Student: The target is an acylphosphatase from Planctomycetota, possibly one domain of the protein. Its site mixes an aromatic ring with acidic and basic side chains. How can a nanobody cover the greasy part while keeping the charges paired or in water?

Target: MFAVQVRYYGRVQGVGFRATARDTARGFKLGGWVRNEPDGTVLLHAQGPESEVEAFLADLHERMSRFITREERTSVAASDKFSSRFEILR

Starting nanobody: QVQLVESGGGLVQPGGSLRLSCAASGFIFSDYAMGWYRQAPGKQRELVARFLTEGRRYYADSVKGRFTISGDNAKNTVYLQMNSLKPEDTAVYYCNAFDGDYDPDIDSDDYWGQGTQVTVSS

Co-folded model of the target and the binder:
């Protein structure tokens, strides 16, 4: 099970980022979550087969690229709680 | 009963072209996120191309610009046009229908075809 977290910097809050991430995730066989961070960034967790996760991240970047100034990606351990469902967290 | 049947695979020289077809029966494929996967010997199955929402299409970086996914709703058929084929495109290609409603509390319905072999070699 491939799992990553991505922190998105830029004008990423208040622009529909989390809703777009959830919608984008519906096209791929993966689970995870996305939330706004107090520092103004967006943090995203995605896990699933590697090609599905990579495809999701690429599509999300394409859709939101005009709002993103920097991405910071970290490999993480997979979570049983979000193995097959993608949710918006508060 | 849902069936997906791939066709159009074969042996082709580098630089050549092939068009794969995936005929769907037992459902209207426009209700699913249709896609193509491939599996080369000794490797994991990988997503190659997929229809997405709002008319968007995904392509893996390794095939972008060379492969095109298309569909014909009247024929319940999805196609993969493969141009400028390379030896590294050699794989079994599978059609997949994904219902888009992945819920851990309910079994998701993925449908797979049996696969069609594509071999790119001189």
């Amino acid at each position: 099970m491939f799992a990553v977290q991505v922190r998105y910097y830029g004008r990423v809050q208040g622009v529909g980022f989390r809703a777009t991430a959830r919608d984008t995730a519906r096209g791929f066989k993966l689970g995870g979550w996305v939330r706004n961070e107090p520092d103004g960034t967006v943090l995203l967790h995605a896990q699933g087969p590697e090609s599905e996760v990579e495809a999701f991240l690429a599509d999300l970047h394409e859709r939101m690229s005009r709002f993103i100034t920097r991405e910071e990606r970290t490999s993480v351990a997979a979570s049983d709680k979000f193995s097959s469902r993608f949710e918006i967290l508060r | 009963q849902v069936q997906l049947v791939e066709s159009g695979g074969g042996l082709v020289q580098p630089g050549g072209s092939l068009r794969l077809s995936c005929a769907a029966s037992g459902f209207i494929f426009s209700d699913y996120a249709m896609g193509w996967y491939r599996q080369a010997p000794g490797k994991q199955r990988e997503l190659v191309a997929r229809f997405l929402t709002e008319g968007r299409r995904y392509y893996a970086d390794s095939v972008k610009g060379r492969f095109t996914i298309s569909g014909d709703n009247a024929k319940n058929t999805v196609y993969l046009q493969m141009n400028s084929l390379k030896p590294e495109d050699t794989a079994v290609y599978y059609c997949n229908a994904f219902d888009g409603d992945y819920d851990p509390d309910i079994d998701s319905d993925d449908y797979w075809g049996q696969g069609t072999q594509v071999t790119v070699s001189s």

Tutor: We can compare variants with their parent, the best design so far. The structures, and every verdict on whether binding rises, falls or holds, come from computation rather than measurement. Numbering is sequential along each chain, not by an antibody scheme.

At the start, the binder's Leu47, Leu52, Tyr58 and Phe98 surround target Phe28. Binder Asn96 and Asp110 meet target Lys29, while binder Arg56 pairs with target Asp59.

Student: What happens with R56K/Y58V/D103K?

Tutor: Predicted binding is weaker. In CDR2, Arg56 formed that salt bridge and Tyr58 lay against target Phe28 and Ala55; in CDR3, Asp103 only grazed target Ser84. Lysine keeps the charge at 56, but valine probably covers less than the ring did. The variant has no reliable pose, so this is inference.

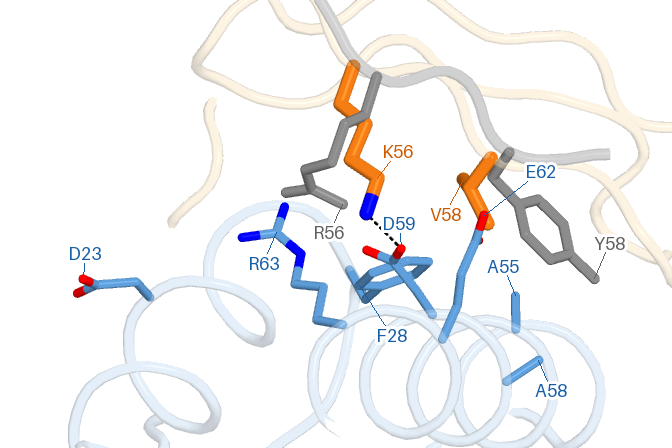
R56K and Y58V near target Phe28, Ala55 and Asp59, with old side chains gray, new ones orange and target residues blue. The close-ups each come from a single predicted structure, whose polar contacts are dashed; a bond that most other predictions lack is treated as absent in the text.

Student: And L52K/F98Y/D110W?

Tutor: It is less likely to bind, by the model, and its placement is uncertain. Lysine puts a charge where Leu52 touched target Phe28, tyrosine adds a hydroxyl to the ring at 98, and tryptophan cannot replace Asp110's salt bridge to target Lys29. Any of these could contribute.

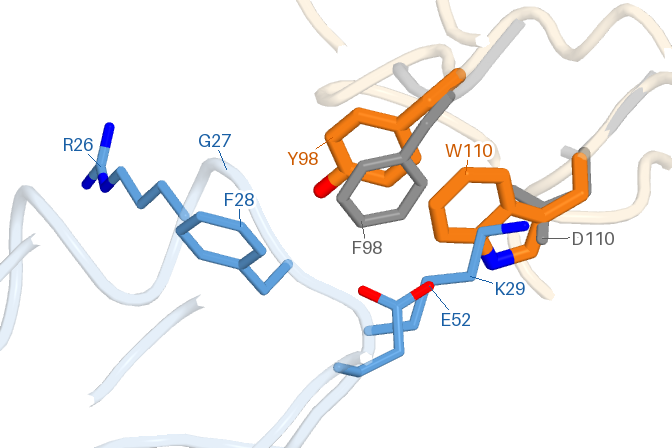
F98Y and D110W, overlaid on the parent's pose, near target Phe28 and Lys29.

Student: What about Y58T/P104Q?

Tutor: The model predicts weaker binding. Threonine offers target Phe28 less surface than Tyr58 did, and glutamine replaces the rigid CDR3 proline resting on target Ser84. No dependable pose shows what they touch instead.

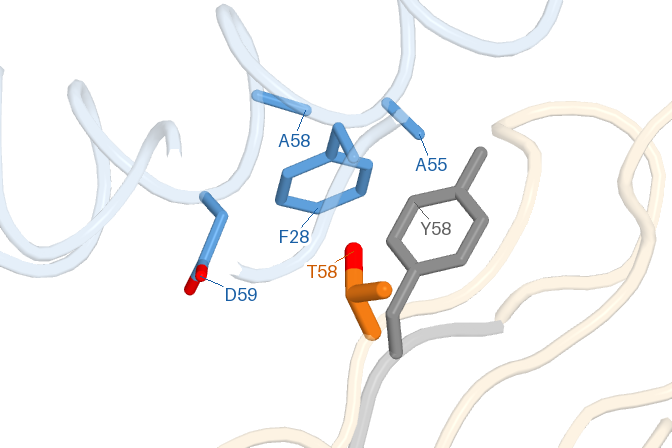
Y58T beside target Phe28 and Ala55.

Student: How does R56S/F98Y/P104V fare?

Tutor: Its predicted binding falls, with no settled pose. Serine cannot reproduce Arg56's salt bridge to target Asp59, a plausible cost, though the hydroxyl at 98 or the lost proline may also matter.

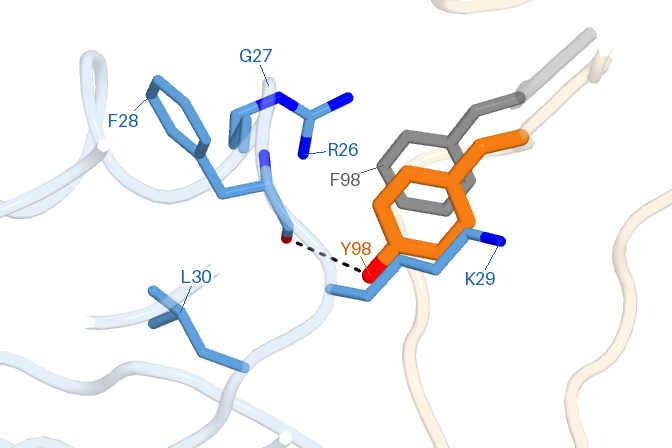
F98Y beside target Gly27, Phe28 and Lys29.

Student: Suppose we take Y58R/D103L/D110N.

Tutor: Binding is expected to weaken. Arginine replaces an aromatic neighbor of target Phe28, asparagine removes the charge that paired with target Lys29, and leucine alters a marginal contact. Where this variant sits is unresolved.

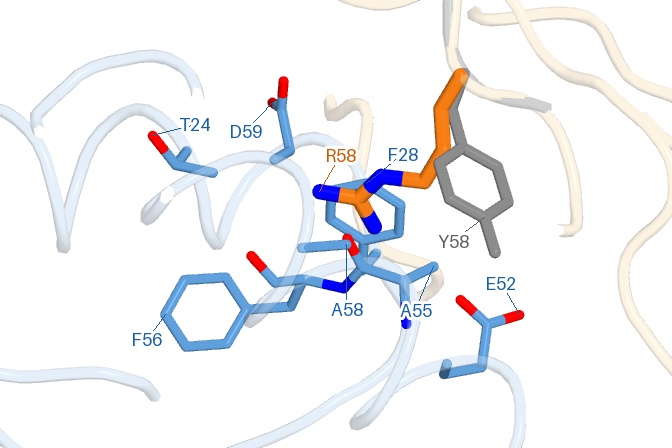
Y58R, overlaid on the parent's pose, near target Phe28, Ala55 and Asp59.

Student: What does D103N/P104L do?

Tutor: Predicted binding is about the same, so the parent stays. Both original residues lay by target Ser84, at the edge of the interface, which may explain the tolerance. The new pose is too uncertain to assign contacts.

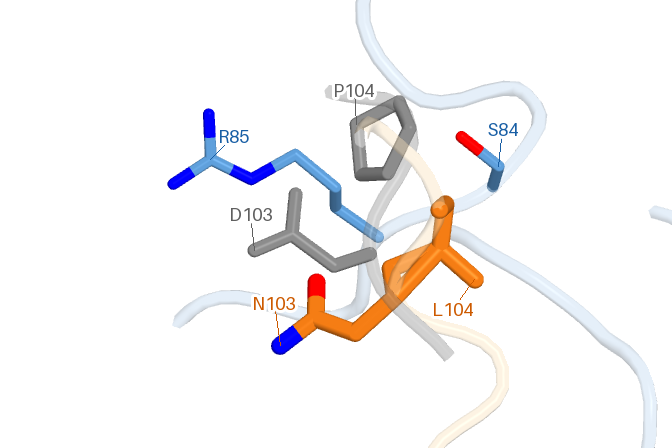
P104L and D103N near target Ser84 and Arg85.

Student: And R50N/E54D/P104Y?

Tutor: The model finds it less likely to bind and cannot place it reliably. In CDR2, Arg50 hydrogen-bonded to the backbone of target Gly27, which the shorter asparagine may not reach. Glu54 only brushed target Arg63, and tyrosine adds bulk at 104.

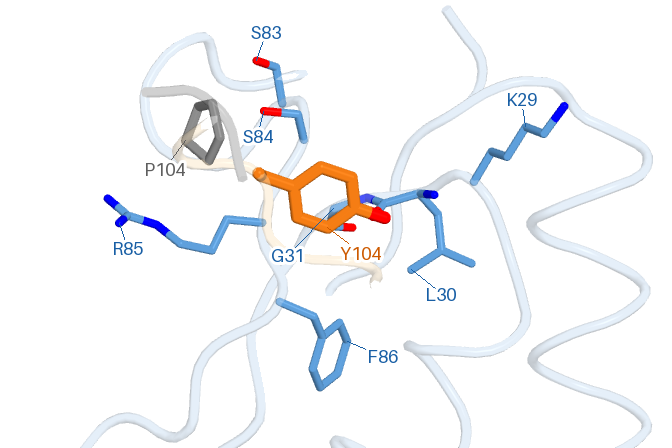
P104Y, overlaid on the parent's pose, near target Lys29, Leu30 and Ser84.

Student: How about L52I/R56Y?

Tutor: Weaker binding is predicted, without a trustworthy pose. Isoleucine branches differently from the leucine that touched target Phe28 and Asp59, and tyrosine has no positive charge to offer that aspartate.

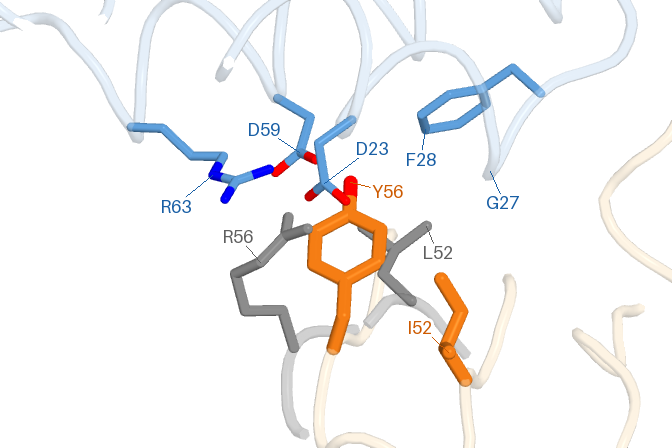
R56Y and L52I, overlaid on the parent's pose, near target Phe28, Asp59 and Arg63.

Student: What comes of F98T/G100D/D110T?

Tutor: Computed binding drops, and the pose is unclear. The threonines remove the ring spanning target Gly27 to Lys29 and the acid paired with Lys29. Aspartate at 100 might attract nearby target Arg26, but any benefit appears outweighed.

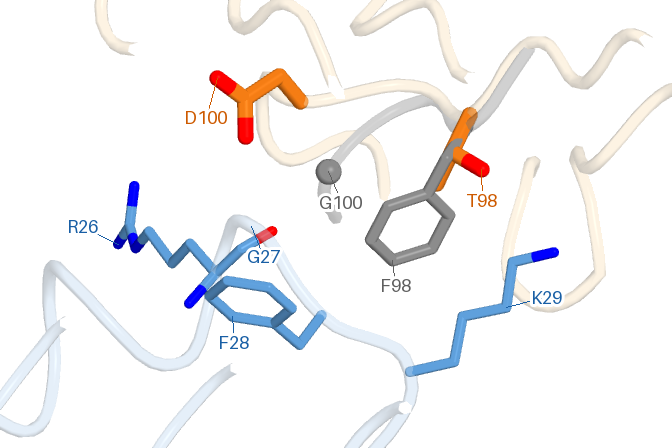
G100D and F98T, overlaid on the parent's pose, near target Arg26 to Lys29.

Student: And L52D/Y58V/D110A?

Tutor: This one is less likely to bind, by the model. No firm pose emerges, but Asp52 would bring an acid beside target Phe28 and Asp59, Val58 lacks the ring, and Ala110 cannot form the salt bridge.

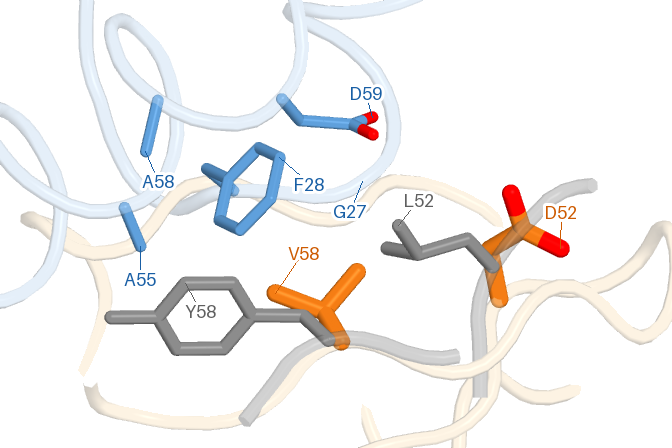
L52D and Y58V, overlaid on the parent's pose, near target Phe28 and Asp59.

Student: What about N96R/F98L/Y102M, all in CDR3?

Tutor: The prediction is weaker binding, with placement in doubt. Asn96 hydrogen-bonded to target Lys29, which arginine could repel. Leucine gives up the flat face of Phe98, while Tyr102 had only skimmed target Leu30 and Ser83 to Arg85.

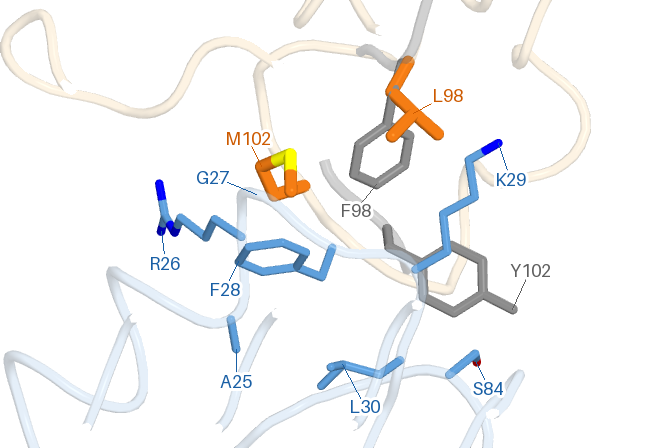
Y102M and F98L, overlaid on the parent's pose, near target Phe28, Lys29 and Leu30.

Student: How does A33R/G100S/D105S compare?

Tutor: It is more likely to bind, by the model, and becomes the parent. The contacts don't explain why. In CDR1, Ala33 had no steady partner, and Arg33 now sits near the like-charged target Arg26. Ser100 grazes that arginine as glycine did, and position 105 stays clear. Binder Tyr37 even loses its packing against target Glu52.

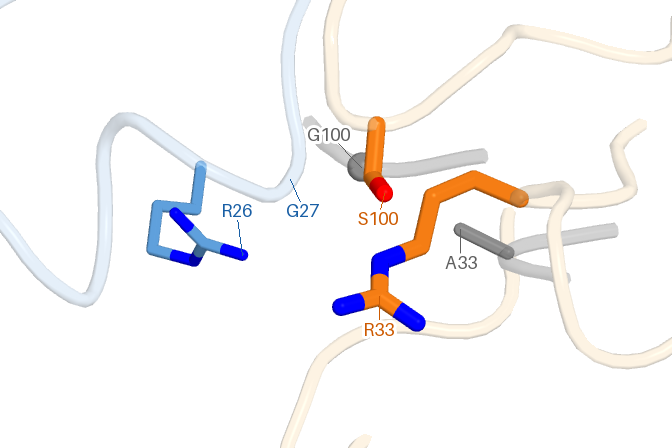
A33R and G100S near target Arg26 and Gly27.

Student: From that parent, what does F98E/P104N do?

Tutor: Predicted binding is far weaker, with no reliable pose. Glutamate trades the ring covering target Gly27, Phe28 and Lys29 for a charge that is costly to bury. That seems the likelier cause, but the polar replacement for Pro104 comes with it.

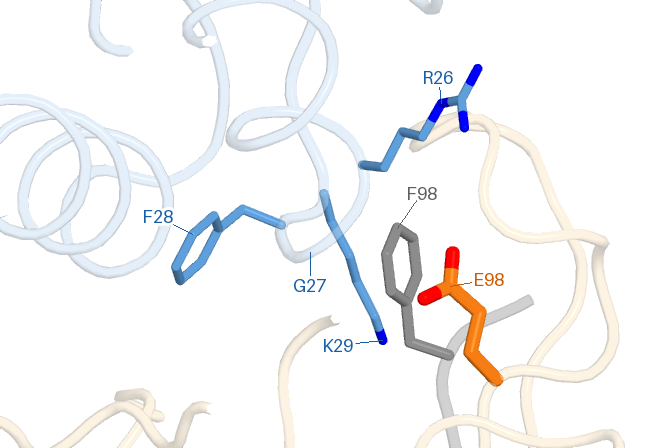
F98E beside target Gly27, Phe28 and Lys29.

Student: And R33Y/Y58L?

Tutor: It is much less likely to bind, by the model, which finds no convincing placement. Tyrosine removes the like charge near target Arg26, yet may fit poorly there. Leucine stays hydrophobic but may not cover target Phe28 and Ala55 as Tyr58 did.

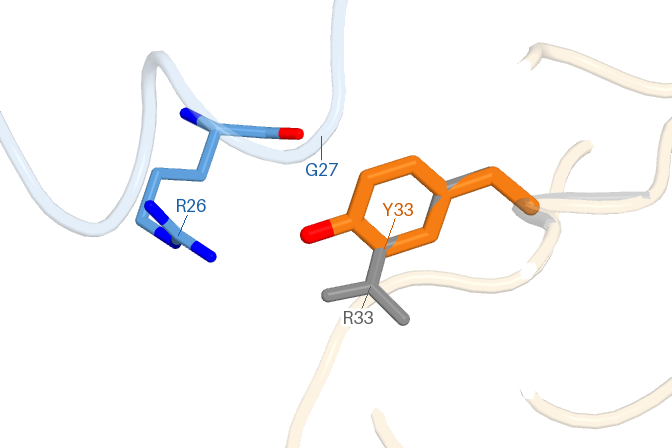
R33Y, overlaid on the parent's pose, near target Arg26 and Gly27.

Student: What happens with D99P/P104L?

Tutor: Predicted binding is stronger, and both mutations carry forward. Where Pro104 rested on target Ser84, Leu104 lies against target Lys29, whose hydrocarbon stem suits it. Position 99 has no steady contact either way, though proline may stiffen CDR3. Binder Arg50 also loses its close approach to target Lys29. P104L gave no gain earlier alongside D103N, so its value may depend on the surrounding loop.

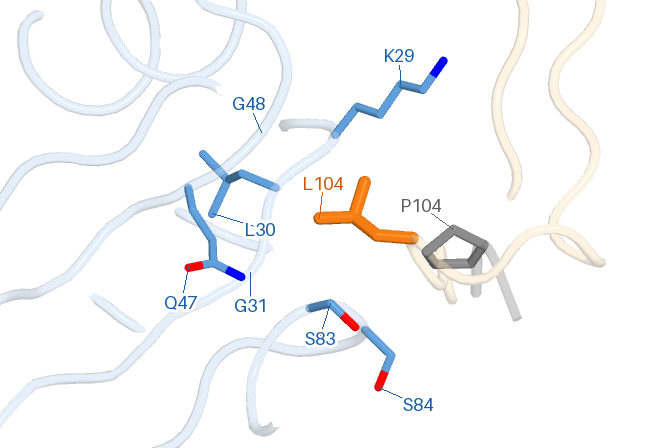
P104L near target Lys29, Leu30 and Ser84.

Student: What about G55D/R57S/I106G?

Tutor: The model favors it, predicting stronger binding, so it is the new parent. None of these positions steadily touches the target before or after. Binder Arg33 gains contact with target Gly27, so altered loop shape is a possible, indirect explanation.

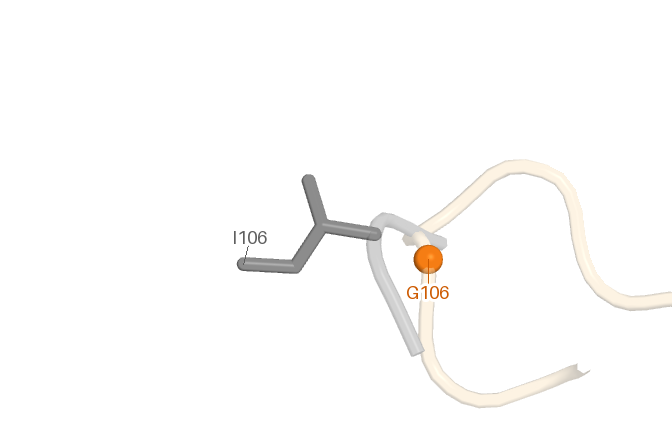
I106G, with no target residue close enough to be drawn.

Student: And R33V/T53S/S105D?

Tutor: Binding is predicted to weaken. Val33 still touches target Gly27, but loses the hydrogen bond that Arg33 makes in this parent to the backbone of target Arg26. That may outweigh the relief from like charges. Asp105 gains a hydrogen bond to target Ser84 without rescuing the variant, and position 53 stays out of contact.

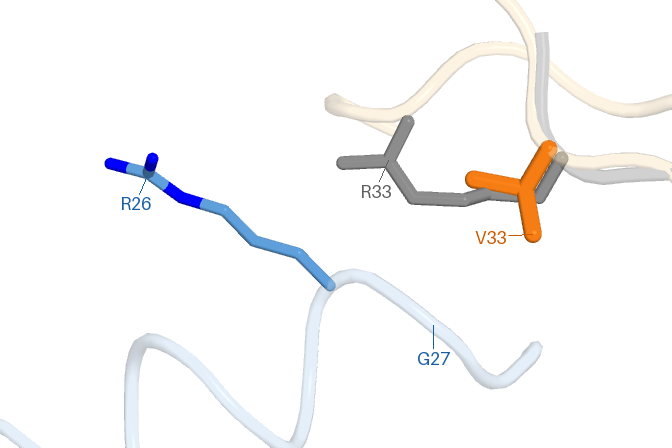
R33V beside target Arg26 and Gly27.

Student: How does R56Y/S100T/Y102F fare?

Tutor: It is far less likely to bind, by the model. Tyr56 still lies against target Arg63, but offers target Asp59 a hydrogen bond in place of a salt bridge. Thr100 still grazes target Arg26, and Phe102 keeps tyrosine's contact with target Lys29. Despite new contacts elsewhere, binder Leu52 leaves target Phe28 and binder Leu47 loses its backbone hydrogen bond to target Ser51. Losing the charge at 56 may shift the whole fit.

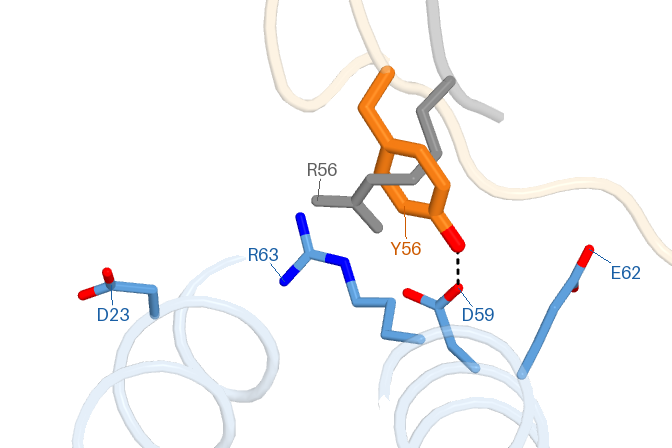
R56Y near target Asp59 and Arg63.

Student: And F29S/D110E?

Tutor: Stronger binding is predicted, and both mutations are kept. Glu110 preserves the salt bridge to target Lys29 with a longer reach, while binder position 29, in CDR1, has no steady contact before or after. Binder Ser100 now rests on target Arg26 and Leu104 on target Met1, although Arg33 loses its hydrogen bond and Arg50 again nears target Lys29. Neither mutation can be credited alone.

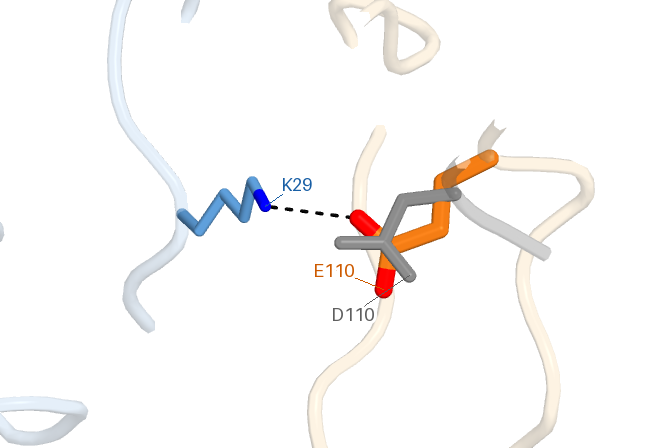
D110E beside target Lys29.

Student: Which design is best overall?

Tutor: That one. It carries F29S/A33R/G55D/R57S/D99P/G100S/P104L/D105S/I106G/D110E, has a confidently modelled interface, and is predicted to be far more likely to bind than the start.

Final nanobody: QVQLVESGGGLVQPGGSLRLSCAASGFISSDYRMGWYRQAPGKQRELVARFLTEDRSYYADSVKGRFTISGDNAKNTVYLQMNSLKPEDTAVYYCNAFPSDYDLSGDSDEYWGQGTQVTVSS

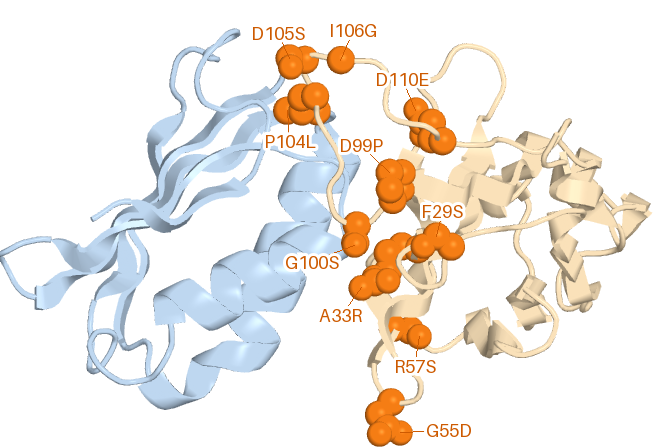
The final complex, with the target pale blue, the binder pale orange and side chains that differ from the start as orange spheres.

Student: So what does this target want from a binder?

Tutor: The predictions favor hydrophobic cover for target Phe28, from leucines at binder positions 47 and 52 and aromatic rings at 58 and 98. Target Lys29 suits an acid at 110 and a hydrogen bond from Asn96, with Tyr37 and Tyr102 alongside. Arg56 supplies the positive partner for target Asp59, and Arg50 serves target Glu52 and the backbone of Gly27.

Around that core, they favor Arg33 and Ser100 by target Arg26, Asp103 paired with target Arg85, and Leu104 nestled among target Met1, Leu30, Gly31, Gln47, Gly48 and Ser84.

They argue against shrinking the rings, putting charges beside target Phe28, or neutralizing binder positions 56 and 110. A nearby like charge is not enough reason to remove an arginine. Since mutations always came in groups, these preferences remain inferences, and whether any design really binds is unknown.